# Editing an antibody against a Niabella aldehyde dehydrogenase

How can an antibody grip a helical surface where oily side chains lie among charged and polar ones? It must cover the former while giving the latter partners to replace the water they lose. This site on an aldehyde dehydrogenase from Niabella, possibly one domain of the protein, poses that problem.

Target: MSYTLDGEILNDLLLINNDRIAGYNRAIDELEDAEDAGLKNLFQHYIDNSNIFITELTDELKASEQPVATGTTGSGKIYKAWMEIKAFFTGNDRQTILNSCEAIEDAAKKAYETALNQPGLLPETFLLIERQSNHLVKAHDQIKKLRDA

Starting antibody Fv: VH: EVQLVESGGDLVKPGGSLKLSCAASGFTRSTPAMSWVRQTPDKRLEWVATILSSGAVKYYPDTVKGRFTISRDNAKNTLYLQMSSLKSEDTAMYYCTRDEFLKDSDFPYMVYWGQGTSVTVSS VL: NIMMTQSPSSLAVSAGEKVTMNCKSSQSSLEDEFLEIGAAWYQQKPGQSPKLLIYWDSKRASGVPDRFTGSGSGTDFTLTISSVQTEDLAVYYCHQSPILSGQTFGGGTKLEIK

All structures and binding outcomes here are computed, not measured. Numbering is sequential along each chain.

The starting design is the current lead until another beats it. Its heavy chain reaches target D48, N51, I52, E56, R131 and H135. Its light chain covers the region around target L42, H45 and L146, and also meets D48.

## Heavy-chain F101->L / light-chain I99->R

Q: Assume these edits are introduced. Is binding predicted to drop?

A: Yes, it is predicted to drop. Heavy-chain L101 still touches target I52 and E56. Light-chain R99 reaches beyond target N41 to Q44 and H45. Losing a ring or partly burying a charge may outweigh that extra reach.

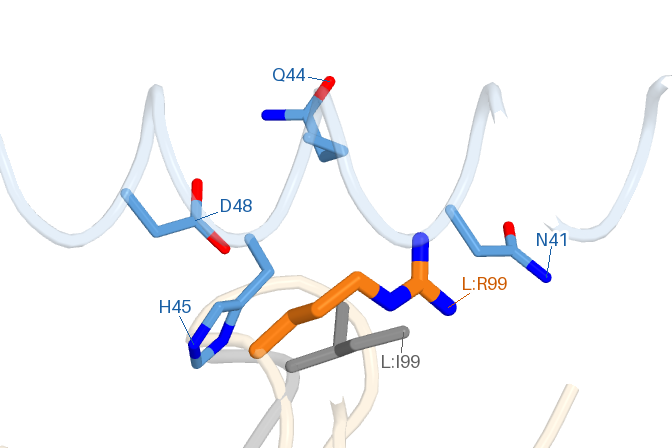
Light-chain I99->R, old side chain gray and new orange, with target N41, Q44, H45 and D48 in blue. These views use one predicted model apiece and draw its polar contacts as dashes; the text goes by what most predictions agree on, which may be fewer bonds.

## Heavy-chain Y59->R / light-chain F34->Y

Q: Is this design expected to bind more tightly than the current lead?

A: No, predicted binding is far weaker, with no reliable pose. In the lead, heavy-chain Y59 hydrogen-bonds to target D48 and N51, and light-chain F34 lies against target L42, Q142, K145 and L146. Arginine may miss tyrosine's bonding geometry, and the added hydroxyl may sit poorly near leucines.

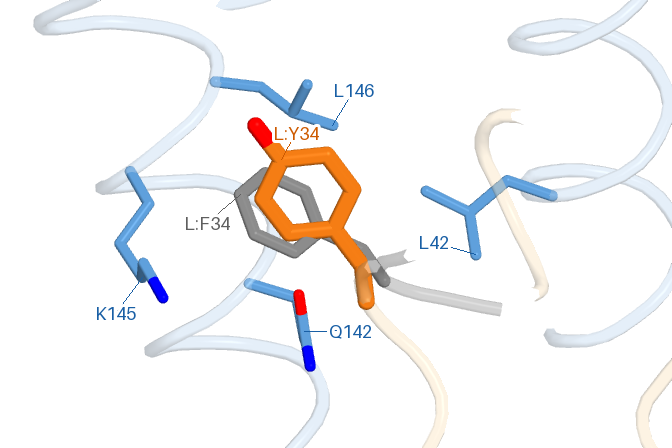
Light-chain F34->Y with target L42, Q142, K145 and L146.

## Heavy-chain F101->I / light-chain L30->N

Q: In your view, should this pair make the antibody stick better?

A: No, it makes computed binding much worse, and the antibody's placement is uncertain. The lead's heavy-chain F101 rests on target I52 and E56, and its light-chain L30 on target L146. A smaller, branched side chain and a polar amide may cover these spots poorly.

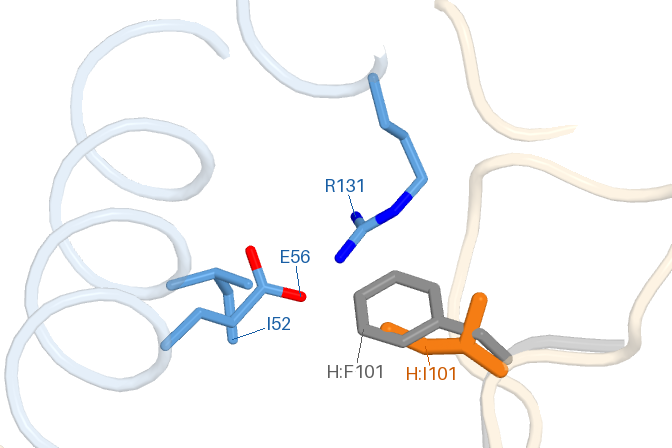
Heavy-chain F101->I laid onto the lead's pose, with target I52, E56 and R131.

## Light-chain F34->Y / I99->L

Q: Suppose both edits are made. Does predicted binding fall?

A: Yes, it is predicted to fall. Light-chain Y34 keeps the backbone hydrogen bond to target Q142 but leaves L42, while light-chain L99 adds target Q44 and H45. Heavy-chain D106 also stops resting against target H135. Uncovering the nonpolar L42 may contribute, though neither edit is isolated.

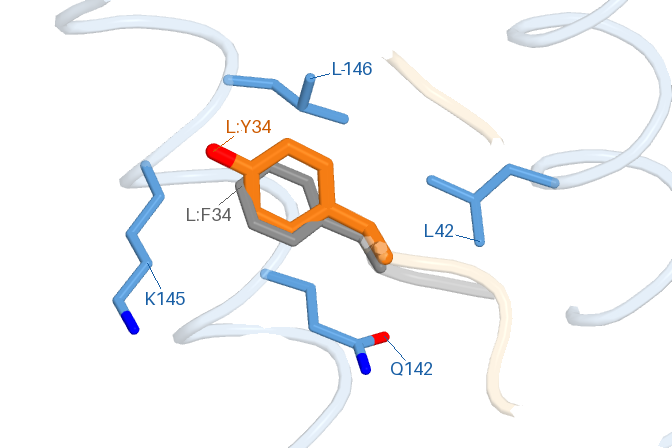
Light-chain F34->Y beside target L42, Q142, K145 and L146.

## Heavy-chain S54->T / light-chain I99->F

Q: Is modelled binding tighter here than for the current lead?

A: No, it is modelled as far weaker. Heavy-chain position 54 has no lasting target contact before or after. Light-chain F99 trades target N41 for H45 and D48. The bulky ring may disturb the hydrogen bonds around D48, which both antibody chains use.

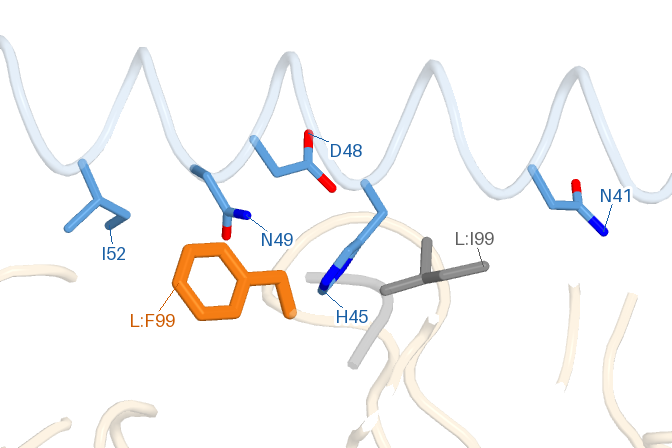
Light-chain I99->F with target N41, H45, D48, N49 and I52.

## Heavy-chain F101->G / light-chain L35->V

Q: Would you expect these edits to improve the grip?

A: No, predicted binding worsens. Heavy-chain G101 gives up target I52 and E56. Light-chain V35 leaves target N41, L42 and H45, making a backbone hydrogen bond to Q142 instead.

The pose shifts: heavy-chain D104 and S105 gain backbone bonds to target E56, but heavy-chain L52 and V57 lose target N51, and heavy-chain Y59 loses its bond to target D48. The larger side chains may help seat the antibody.

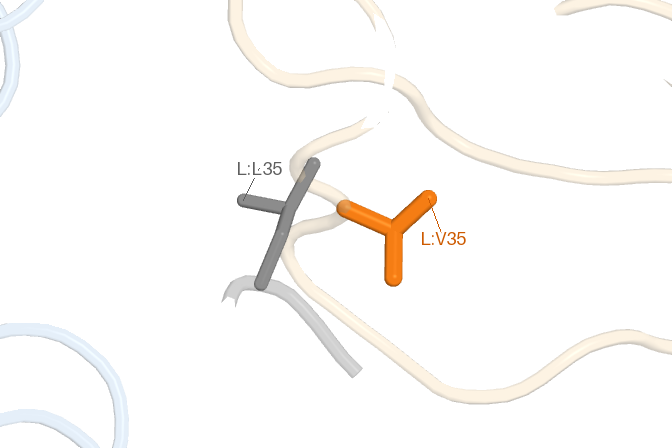
Light-chain L35->V, with the lead laid onto the new pose and no target residue near enough to draw.

## Heavy-chain Y59->F / D106->G

Q: Assume this pair is introduced. Is binding predicted to weaken?

A: Yes, predicted binding drops sharply, and no dependable pose emerges. Heavy-chain F59 lacks the hydroxyl for bonding to target D48 and N51. Heavy-chain G106 lacks the acidic side chain that meets target R131 and hydrogen-bonds to H135. Either loss could leave polar groups unpartnered.

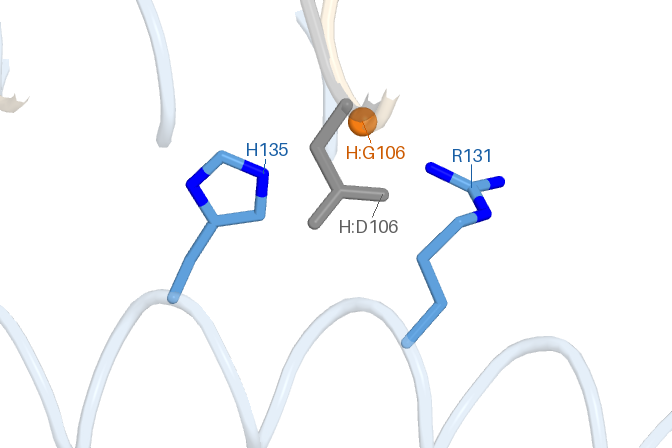
Heavy-chain D106->G laid onto the lead's pose, with target R131 and H135.

## Heavy-chain F101->N / light-chain E31->R

Q: Is this design predicted to hold the target more tightly than the current lead?

A: No, computed binding is much weaker, and the pose is unresolved. The lead's light-chain E31 forms a salt bridge with target R94, so reversing its charge plausibly brings repulsion. Heavy-chain N101 also lacks the ring that covers target I52.

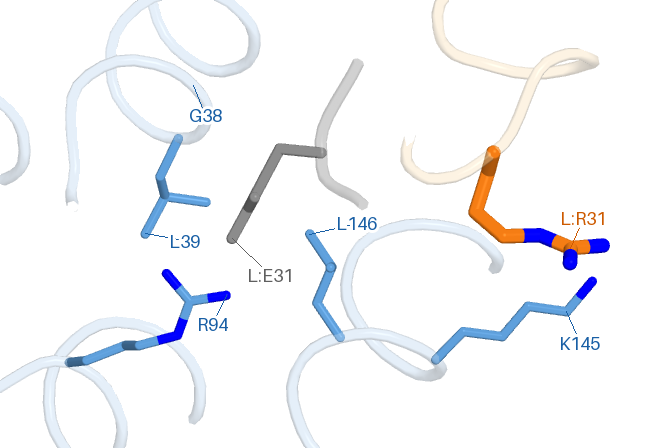
Light-chain E31->R laid onto the lead's pose, with target G38, L39, R94 and L146.

## Heavy-chain K103->H / light-chain I99->N

Q: What is your prediction: does this design stick better?

A: No, modelled binding is worse. Neither side chain at heavy-chain 103 engages the target steadily. Light-chain N99 touches target Q44 instead of N41. An amide costs more to remove from water than isoleucine does, and it gains no hydrogen bond here, which may explain the decline.

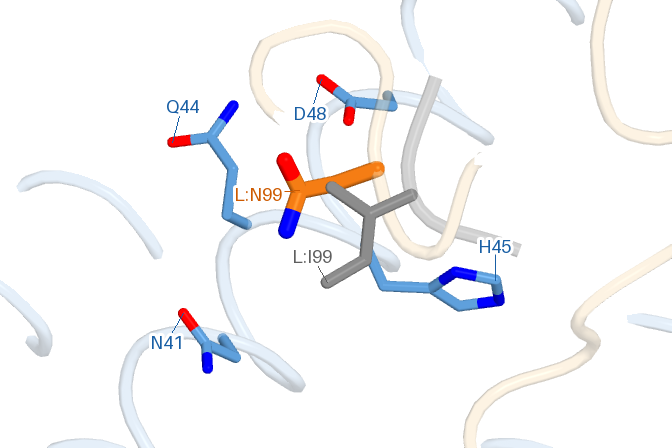
Light-chain I99->N with target N41, Q44, H45 and D48.

## Light-chain F34->L / L35->I

Q: Suppose these neighbours change together. Does predicted binding drop?

A: Yes, it is predicted to drop steeply, with no trustworthy pose. In the lead, light-chain F34 and L35 both touch target L42, within a patch running from H45 to L146. Reshaping both at once may spoil that fit, although both stay hydrophobic.

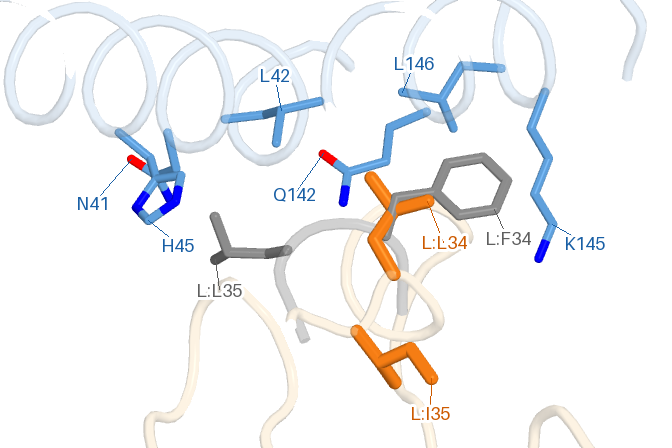
Light-chain F34->L / L35->I with target N41, L42, H45, Q142, K145 and L146.

## Heavy-chain F101->Y / light-chain F34->L

Q: Is this design expected to bind more tightly than the current lead?

A: Yes, it is predicted to bind more tightly, and it becomes the current lead with both edits carried forward. Heavy-chain Y101 leaves target I52 but hydrogen-bonds to E56 and R131, as suits a hydroxyl that can both donate and accept. Light-chain L34 keeps target L146 and the backbone bond to Q142, while losing L42 and K145. The new hydrogen bonds are the likelier benefit, but the edits are not tested separately.

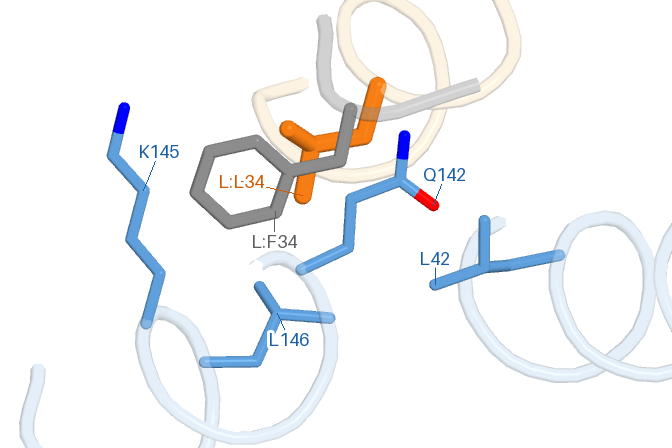
Light-chain F34->L with target L42, Q142, K145 and L146.

## Light-chain L35->I / I99->N

Q: In your view, should these edits help the new lead stick?

A: No, they make predicted binding far worse. Light-chain I35 keeps target L42 and H45 but loses N41. Light-chain I99 touches target N41, Q44 and H45 in this lead, and its replacement also loses N41. Uncovering that residue may loosen the wider interface: heavy-chain L52 leaves target I52, heavy-chain S53 loses its bond to target D59, and heavy-chain Y101 stops leaning on target R131.

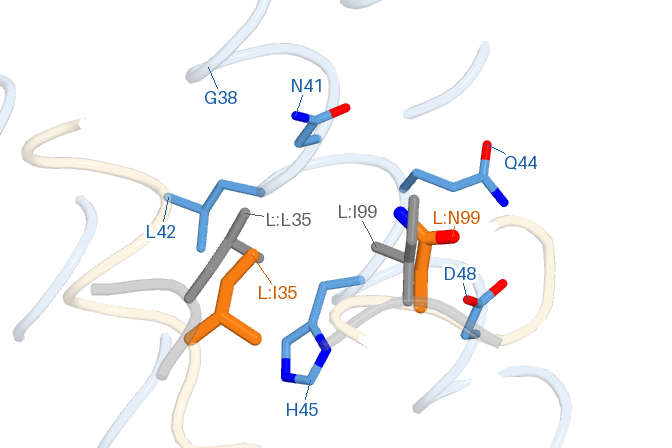
Light-chain L35->I / I99->N with target N41, L42, Q44 and H45.

## Heavy-chain T31->S / light-chain I99->N

Q: Assume both edits are introduced. Is binding predicted to fall?

A: Yes, predicted binding falls. Heavy-chain position 31 merely goes from grazing target D59 to grazing T55. Light-chain N99 retains only target Q44. The same heavy-chain contacts with target I52, D59 and R131 disappear as in the previous design, which suggests the shared I99->N edit as a cause.

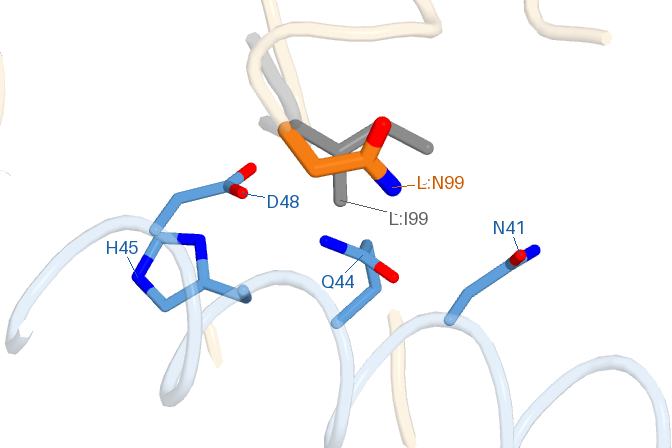
Light-chain I99->N beside target N41, Q44, H45 and D48.

## Light-chain D32->L / L35->I

Q: Is modelled binding tighter here than for the current lead?

A: Yes, it is modelled as tighter, and both edits are kept. Light-chain D32 only brushes target G38 and N41, whereas L32 settles against N41. Light-chain I35 again leaves target N41 while holding L42 and H45, and light-chain E31 gains target L42. Leucine may cover what I35 exposes without burying a charge, which would explain why L35->I fares differently with this partner.

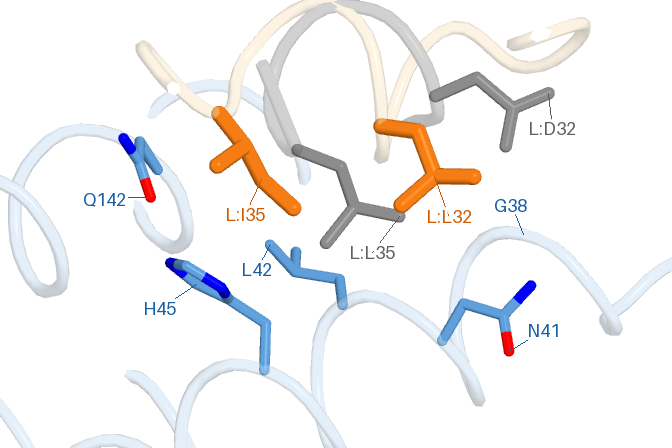
Light-chain D32->L / L35->I with target G38, N41, L42, H45 and Q142.

## Heavy-chain F101->Y / light-chain D32->L / F34->L / L35->I

The best design overall carries these edits and is predicted to bind far better than the start.

Final antibody Fv: VH: EVQLVESGGDLVKPGGSLKLSCAASGFTRSTPAMSWVRQTPDKRLEWVATILSSGAVKYYPDTVKGRFTISRDNAKNTLYLQMSSLKSEDTAMYYCTRDEYLKDSDFPYMVYWGQGTSVTVSS VL: NIMMTQSPSSLAVSAGEKVTMNCKSSQSSLELELIEIGAAWYQQKPGQSPKLLIYWDSKRASGVPDRFTGSGSGTDFTLTISSVQTEDLAVYYCHQSPILSGQTFGGGTKLEIK

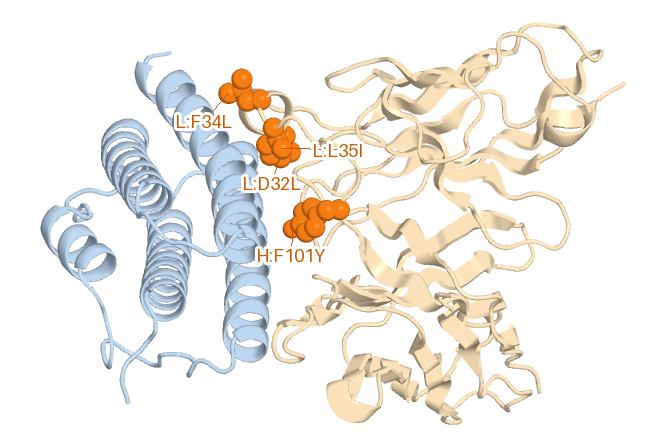
The final complex, target pale blue and antibody pale orange, with side chains that differ from the start as orange spheres.

## What this target wants

The predictions favor polar partners for the target's charges. In the final model, heavy-chain Y101 hydrogen-bonds to target E56 and rests against R131, and heavy-chain S30 and S53 bond to target D59. Acids at heavy-chain 106 and light-chain 31 form salt bridges with target K138 and R94, respectively. Heavy-chain Y59 and the backbone of light-chain L100 meet target D48.

Elsewhere they favor medium-sized aliphatic side chains: light-chain L30 and L34 on target L146, light-chain L32, I35 and I99 across target N41, L42, Q44 and H45, and heavy-chain L52 on target I52.

Because every design pairs its edits, the cautions are inferences. The predictions argue against shrinking heavy-chain 101, replacing heavy-chain Y59 or light-chain I99, and removing the salt-bridging acids. They also favor choosing light-chain 32, 34 and 35 together, so that target N41 and L42 stay covered.